A tyrosine on a strand of the signal recognition particle 19 kDa protein of flowering plants offers a binder both an aromatic ring to lean against and a hydroxyl for hydrogen bonding. Around it lie hydrophobic side chains, exposed backbone and charged helices, and this surface is the site of an 85-residue helical minibinder. None of these binders has been made or assayed; all structures and binding effects are computed.

Target sequence: MDGGGGDLRSTIKKWNVIYPVYLNSKKTVAEGRRIAASKACPDPTCIEIADCCSHLKIPYAIELDKAYPRDFFQVGRVRVQLKKDDGSPVNPAIKTKKQLMIQIAELVPKHHGRTKKQESAPSSSASGSSKNTKGGKKKK

Starting binder: QELSEEDFSDFRNVFITYIHQKGKGLSDEEIKELNLPPFEIFGDYDVFKRFVDENIEEFLKLSYEEKEEEMRRLYLEYKEEYLNQ

In silico complex, binder last:
């Protein structure tokens, strides 16, 4: 019996799919968002989602060509593996698709682009010269 | 028209995912565990990896429009050398 590659292709087709709109805080649920807006992030891309999967140690496949094969990194979706072949979770902290999407949405603004602003300050040795100095200044 | 378009789509997705993971600095072992379920249609992982590594730097220099055309060319080359066995 030839265990041809078609069976392995079928394996990836069974993985969960995450479209960027699922996490997008600028979209409504009717438009496709699937997590609470307070837990979502603005305008995620599939590449940013893949970055987060890499960080979370979640196997993933980027599928750029699903409707718009014009640019390998501008549109698309990400397939993710939540469970190993034996059914155990790949990452013990992430057991459902929604849990994964929420963690991705938390990471996108902190991990991509935005951490440059916070990283530019050497936070390890900087003792704050201001404590709560501005908290009472409003006098209102 | 047929089966080759589906195979090309799968090749493109695996190729793009691999180069993304290399760009993130993942080791070969990490990439094997995170990205590539064994796709027998792409042959042995080490063969696929070597093929992509030989082409990745020139591929990344292409414009977005050129990348799409070059990806199809690379797929046909890979298929002829490694998958039509």
């Amino acid at each position: 019996m030839d265990g041809g590659g078609g069976d392995l292709r079928s394996t990836i087709k069974k993985w969960n799919v995450i479209y960027p709109v699922y996490l997008n805080s600028k979209k409504t649920v009717a438009e496709g968002r699937r997590i609470a807006a307070s837990k979502a992030c603005p305008d995620p891309t599939c590449i940013e989602i893949a970055d987060c999967c890499s960080h979370l140690k979640i196997p993933y496949a980027i599928e750029l060509d699903k409707a718009y094969p014009r640019d390998f990194f501008q549109v698309g979706r990400v397939r993710v593996q939540l469970k190993k072949d034996d059914g155990s979770p790949v990452n013990p902290a992430i057991k459902t698709k929604k849990q994964l999407m929420i963690q991705i949405a938390e990471l996108v603004p902190k991990h991509h682009g935005r951490t440059k602003k916070q990283e530019s300050a050497p936070s390890s040795s900087a003792s704050g010269s201001s404590k709560n100095t501005k908290g009472g200044k409003k006098k209102k | 028209q047929e089966l080759s378009e589906e195979d090309f789509s799968d090749f493109r997705n695996v190729f793009i995912t691999y180069i993304h993971q290399k760009g993130k600095g993942l080791s070969d072992e990490e990439i094997k565990e995170l990205n590539l379920p064994p796709f027998e249609i792409f042959g042995d992982y080490d063969v696929f990896k070597r093929f992509v590594d030989e082409n990745i730097e020139e591929f990344l220099k292409l414009s977005y429009e050129e990348k799409e055309e070059e990806m199809r060319r690379l797929y046909l080359e890979y298929k002829e050398e490694y998958l039509n066995q």

The binder's first helix lies along the target strand running from that tyrosine, Y60, to E63. Binder T17 hydrogen-bonds to the backbone of target I62, and binder H20 to target D51 and Y60. Salt bridges join binder E6 to target K13, binder D7 and D10 to target R9, and binder K24 to target D51. This starting design is the current lead until a better one replaces it.

The first design, D10→F in helix 1, is predicted to be tolerated, with no clear gain, and is not kept. The aspartate's salt bridge to target R9 gives way to a ring resting on target R9 and I12. The new packing may roughly repay the lost charge pair.

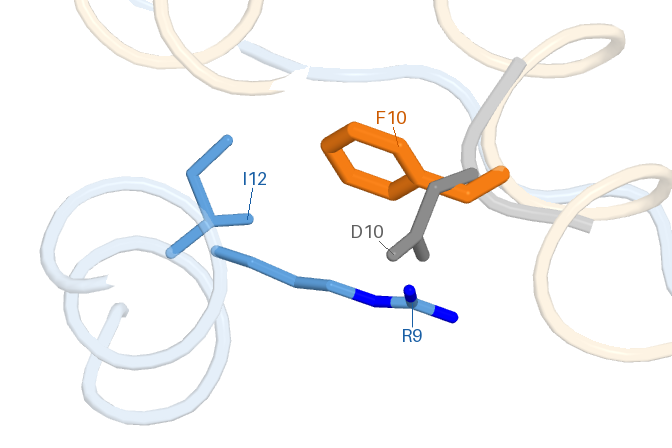
Binder D10→F beside target R9 and I12, with the old side chain in gray, the new one in orange and target residues in blue. Dashes in these pictures mark polar contacts in a single prediction; the text follows the consensus of the predictions, so the two can differ.

Combining E6→W and H20→R in helix 1 is predicted to impair binding. The mutations remove the glutamate paired with target K13 and the histidine nestled among target A50, D51, Y60 and I62. A long arginine may fit poorly where a compact ring makes hydrogen bonds, but the variant cannot be placed reliably, and either mutation could be responsible.

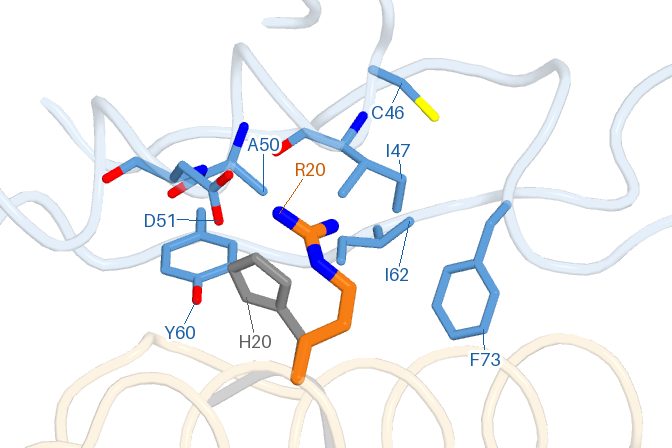
Binder H20→R, overlaid on the earlier pose, among target I47, A50, D51, Y60 and I62.

R12→I with H20→Y, also in helix 1, gives a poorer predicted binder. Binder R12 only grazes target D65, so the loss of the well-connected histidine is the likelier cause: tyrosine is aromatic too, but larger, with its polar group farther out. This remains an inference, since the mutations come together and the new binding geometry is uncertain.

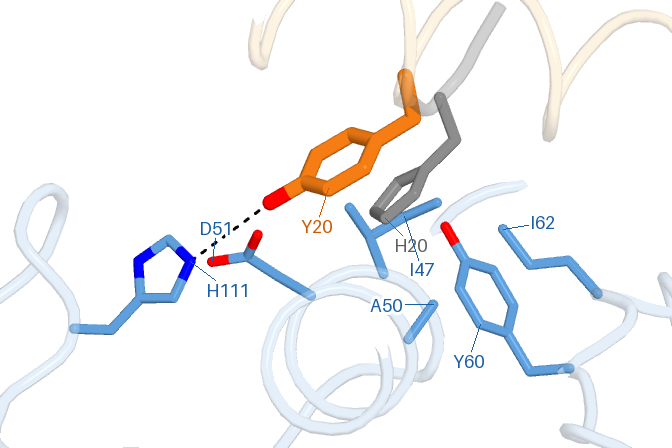
Binder H20→Y with target I47, A50, D51, Y60 and I62.

L34→A in helix 2 and E68→R in helix 4 are together predicted to be harmless, and the current lead stands. The leucine rests on target P59, while the glutamate has no lasting partner. Neither seems essential here, although the lack of a dependable model of this complex leaves doubt.

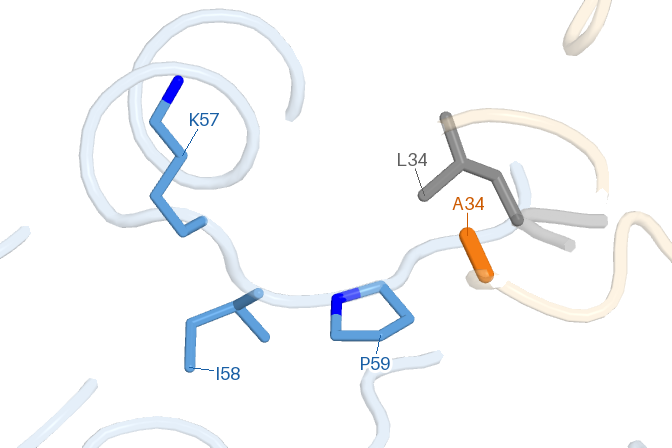
Binder L34→A next to target K57, I58 and P59.

The helix 2 pair P38→I and F39→M is predicted to improve binding greatly. Where the proline only brushes target L8, the isoleucine settles against target I12, W15 and A61. The binder shifts, and its H20 gains contact with target I47. Position 39 has no steady contact before or after, so filling a hydrophobic patch from position 38 is the natural explanation, though the methionine may help indirectly. Both mutations enter the current lead.

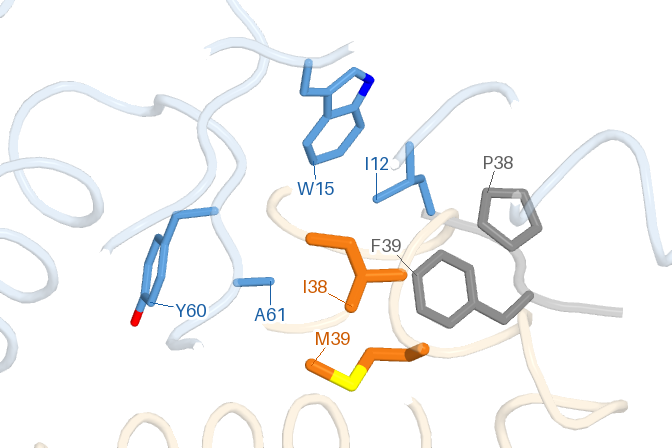
Binder P38→I and F39→M, with the old binder overlaid on the new pose, near target I12, W15, Y60 and A61.

T17→S, alone in helix 1, is predicted to be severely damaging. The threonine hydrogen-bonds to the backbone of target I62 while lying against target Y60 and A61; with serine, no trustworthy arrangement emerges. Serine keeps the hydroxyl but lacks the methyl group, which probably both fills space and holds that hydroxyl in position.

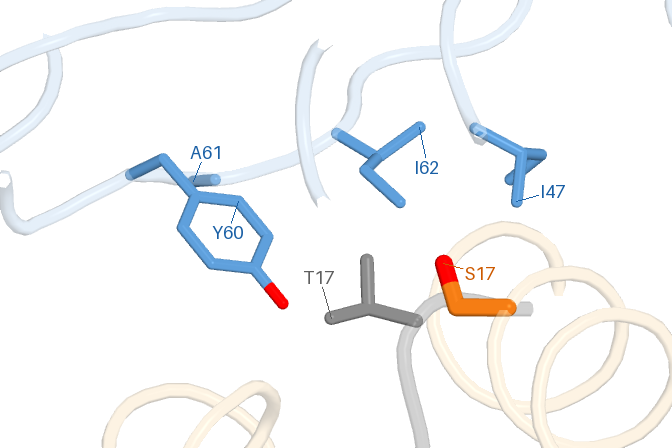
Binder T17→S with target I47, Y60, A61 and I62.

One turn away, N13→S is predicted to be advantageous. The asparagine touches target I62 and E63 and hydrogen-bonds to the backbone of target L64. Serine stays against target E63 but bonds to the backbone of target I62 instead. A shorter polar side chain may suit the close approach of helix to strand, and S13 joins the current lead.

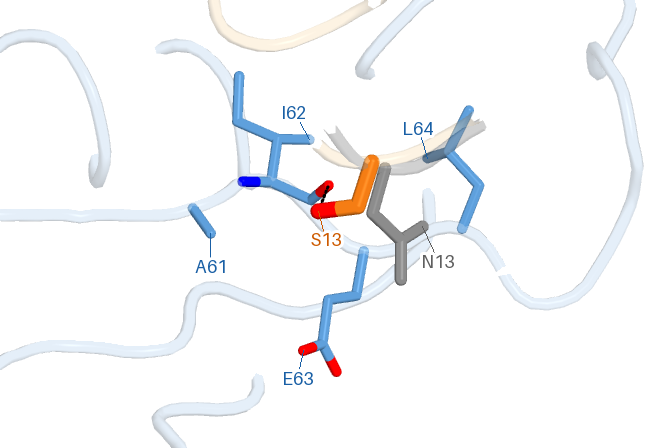
Binder N13→S along target A61, I62, E63 and L64.

D7→N, near the start of helix 1, is predicted to be harmful. Asparagine has nearly the shape of aspartate but no charge, and the salt bridge to target R9 disappears. The binder also moves, bringing its D10 near the like-charged target E63 and breaking the bond from its H20 to target Y60. The salt bridge appears to help keep the whole helix aligned.

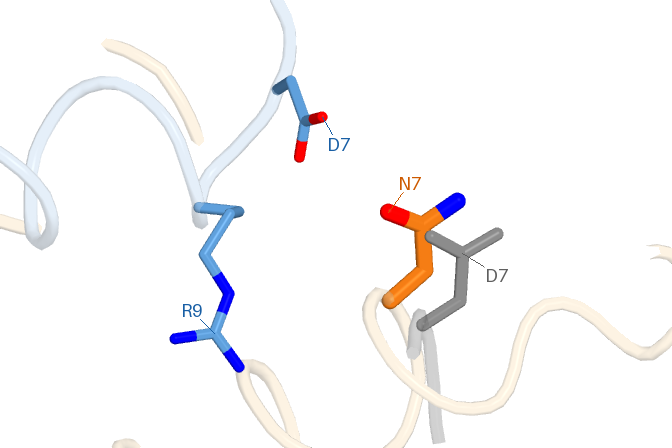
Binder D7→N near target R9 and the target's own D7.

With P37→I in helix 2, the design is a much poorer predicted binder. The proline scarcely reaches target L8 and I12, whereas isoleucine lies against target I12 and W15. Elsewhere, binder E6 pairs with target K13 and binder L34 leaves target Y60. These contacts do not explain so large a loss; perhaps proline sets the local backbone shape.

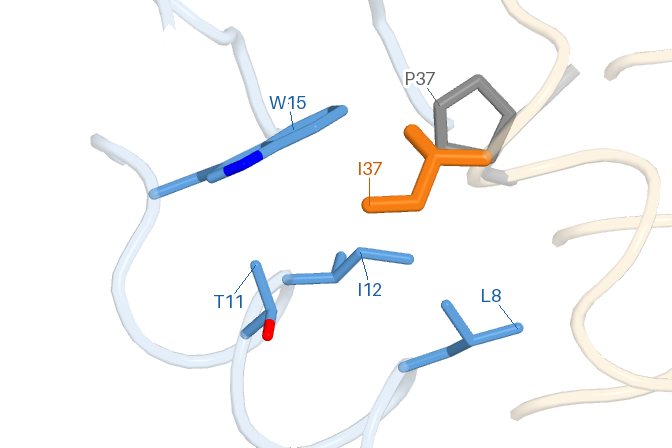
Binder P37→I facing target L8, T11, I12 and W15.

Q21→E in helix 1 and I38→F in helix 2 are predicted to be tolerated, without displacing the current lead. Glutamate keeps the glutamine's hydrogen bond to target Y60. Phenylalanine retains the isoleucine's partners and extends to target P59, Y60 and R79, but target Y60 loses its bond to binder H20 and its contact with binder L34. Gains and losses may cancel.

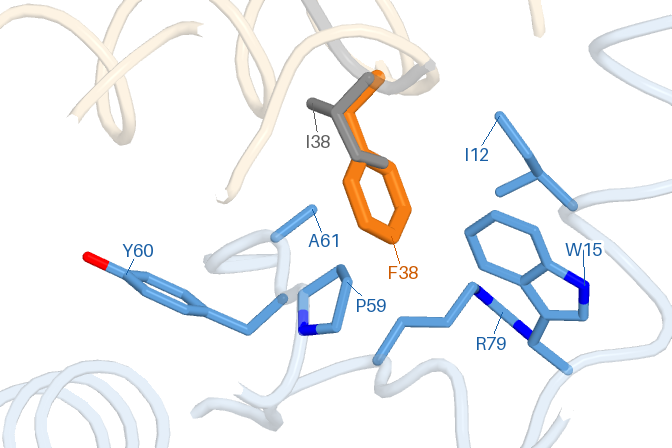
Binder I38→F among target I12, W15, P59, Y60, A61 and R79.

K24→R in helix 1 with K67→R in helix 4 is predicted to be helpful, and both pass into the current lead. Binder R24 preserves the lysine's packing and salt bridge with target D51, while position 67 lets go of target Y68. Target Y60 again loses its bond to binder H20 and its contact with binder L34. Arginine's broad charged group may pair better with the carboxylate, but the contacts show no clear reason for the gain, and neither mutation is tested alone.

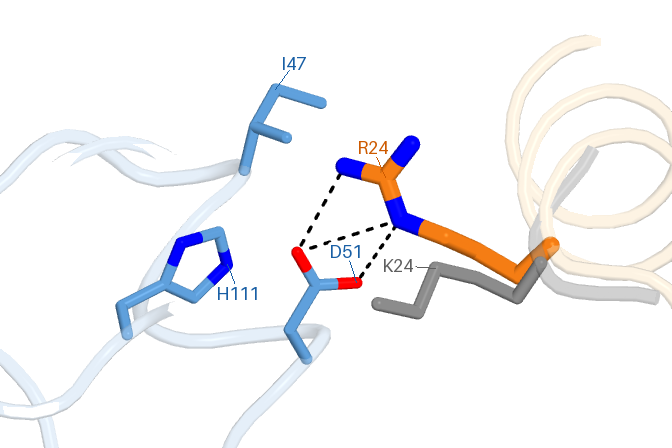
Binder K24→R with target I47, D51 and H111.

Pairing D7→N with E68→K in helix 4 is predicted to impair binding sharply. Position 7 trades its salt bridge with target R9 for a faint touch on target L8, and position 68 loses its slight contact with target K66 and A67. The binder shifts, its D10 approaches target E63, and its R12 and N35 lose hydrogen bonds to the target backbone. The shift echoes D7→N alone, though the lysine may add to the cost.

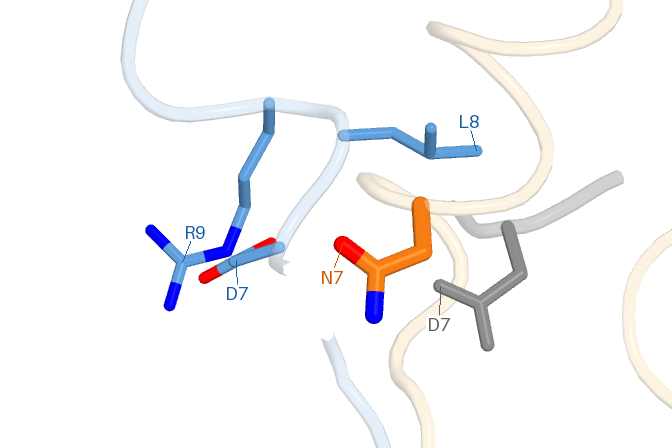
Binder D7→N beside target D7, L8 and R9.

E6→W in helix 1 and E40→L in helix 2 make a poorer predicted binder. Binder E6 by now hardly reaches target K13, and the tryptophan leans on target R9; position 40 skims target L8 either way. Binder D10 stops packing against target R9, while binder H20 and N35 lose contacts with target Y60. The bulky ring may disturb more than it adds, although its effect is not isolated.

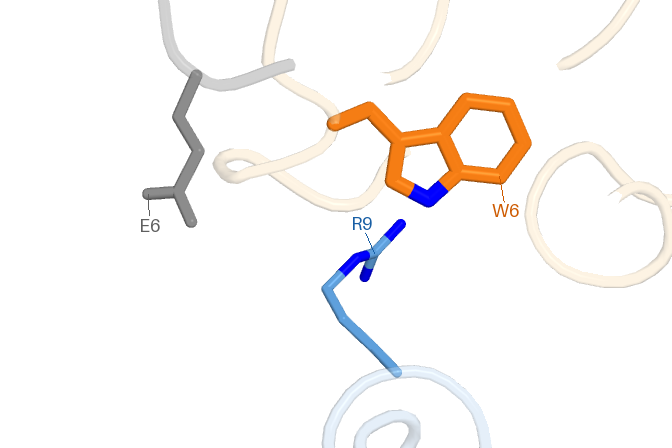
Binder E6→W at target R9, with the old binder overlaid on the new pose.

The neighbouring mutations D7→N and F8→L are predicted to be very harmful. The bridge from position 7 to target R9 is lost and the binder moves, separating its D10 from target R9 and K13 and its I16 from target L64. Neither residue at position 8 engages the target, so any added cost from leucine may arise within the binder's fold.

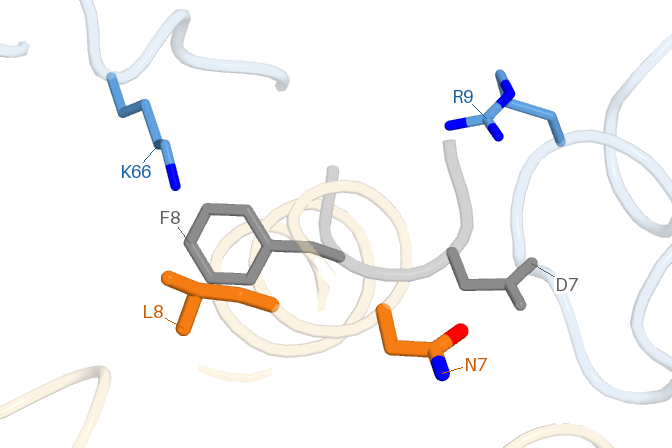
Binder D7→N and F8→L with target R9 and K66.

Two charge reversals in helix 4, E68→K and E81→K, are predicted to be harmless but bring no advantage, and are not kept. Binder E68 only skirts target K66 and A67, binder E81 has no steady partner, and neither lysine finds one. Binder H20 gains contacts while binder R12 loses its bond to target L64. Such peripheral positions seem fairly indifferent to charge.

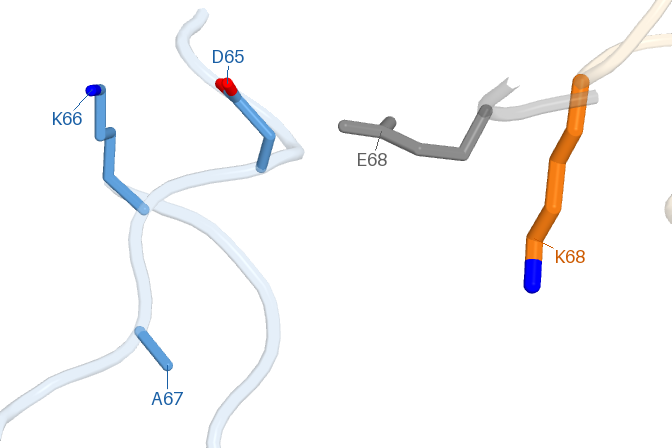
Binder E68→K near target D65, K66 and A67.

I19→P in helix 1 with F59→A in helix 3 is predicted to be highly damaging. Neither original residue holds the target in the current lead, yet the variant has no reliable placement. The fold is a plausible cause: proline interrupts a helix's backbone hydrogen bonds, and shrinking phenylalanine to alanine can leave a cavity.

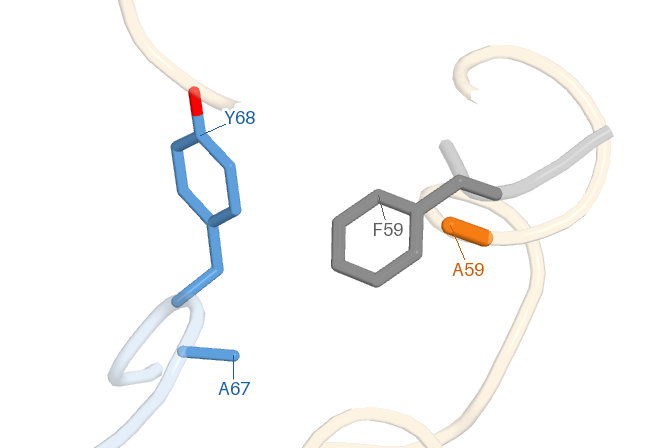
Binder F59→A, overlaid on the earlier pose, with target A67 and Y68.

When D7→N accompanies Y64→F in helix 4, the design is a poorer predicted binder. Asparagine only grazes target L8 and R9, and position 64 loses its marginal contact with target Y68. In the shifted complex, binder E6 takes over the salt bridge to target R9, but contacts with target Y60 and A61 are lost. A charge pair made from another position does not appear to be an equal substitute.

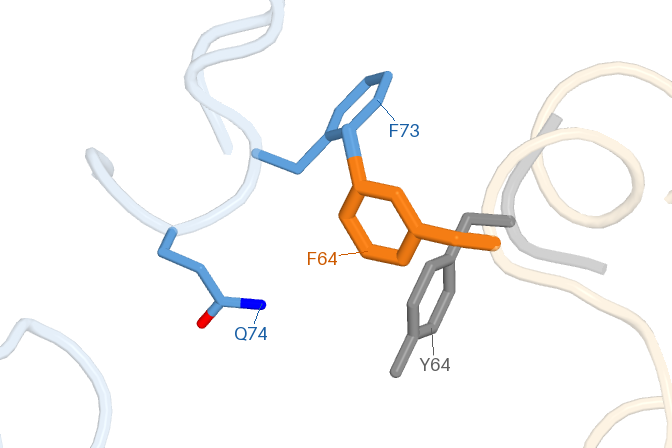
Binder Y64→F near target F73 and Q74, with the old binder overlaid on the new pose.

R12→Y in helix 1 with R67→E in helix 4 is predicted to impair binding greatly. In the current lead, binder R12 hydrogen-bonds to the backbone of target L64 and lies along target K66. Tyrosine rests on target D65 instead, and the binder shifts, with new links from its E6 to target K13 and its S9 to target D65. Losing the backbone bond may explain the result, though the charge reversal at position 67 could matter even without direct contact.

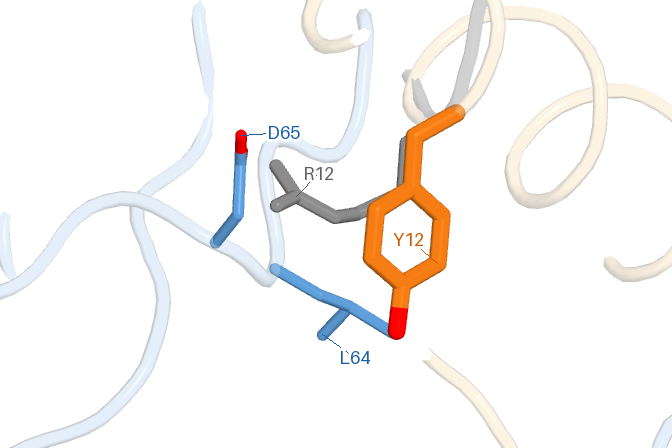
Binder R12→Y beside target L64 and D65, with the old binder overlaid on the new pose.

The best design overall carries N13→S, K24→R, P38→I, F39→M and K67→R. It is a far better predicted binder than the start, and its interface is modelled with confidence.

Final binder: QELSEEDFSDFRSVFITYIHQKGRGLSDEEIKELNLPIMEIFGDYDVFKRFVDENIEEFLKLSYEEREEEMRRLYLEYKEEYLNQ

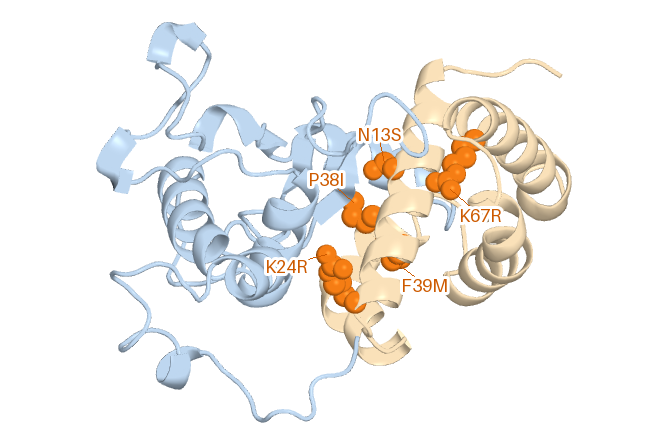
The whole final complex, with the target in pale blue, the binder in pale orange and side chains that differ from the start as orange spheres.

For this target, the predictions favor a helix that meets the backbone of target I62 with small hydroxyl-bearing side chains: serine at binder position 13 and threonine, methyl group included, at 17. Around them, binder I16 covers target I62 and L64, binder H20 and Q21 engage target Y60, and binder R12 and N35 bond to the target backbone. Complementary charges flank this centre, with aspartate at binder position 7 facing target R9 and a positive residue at 24, arginine in the best design, facing target D51. Binder position 38 is best served by a substantial hydrophobic side chain against target I12, W15 and A61, with phenylalanine showing no evident advantage over isoleucine.

The predictions argue against neutralizing binder D7, trimming T17 to serine or replacing P37 with isoleucine. Less certainly, because the mutations come in pairs, they also discourage larger residues at binder position 20, tryptophan at 6, replacement of R12, proline within helix 1 and smaller residues at F8 or F59. Added contact alone is a poor guide to predicted binding, since a new side chain can gain partners while costing the binder those it already has.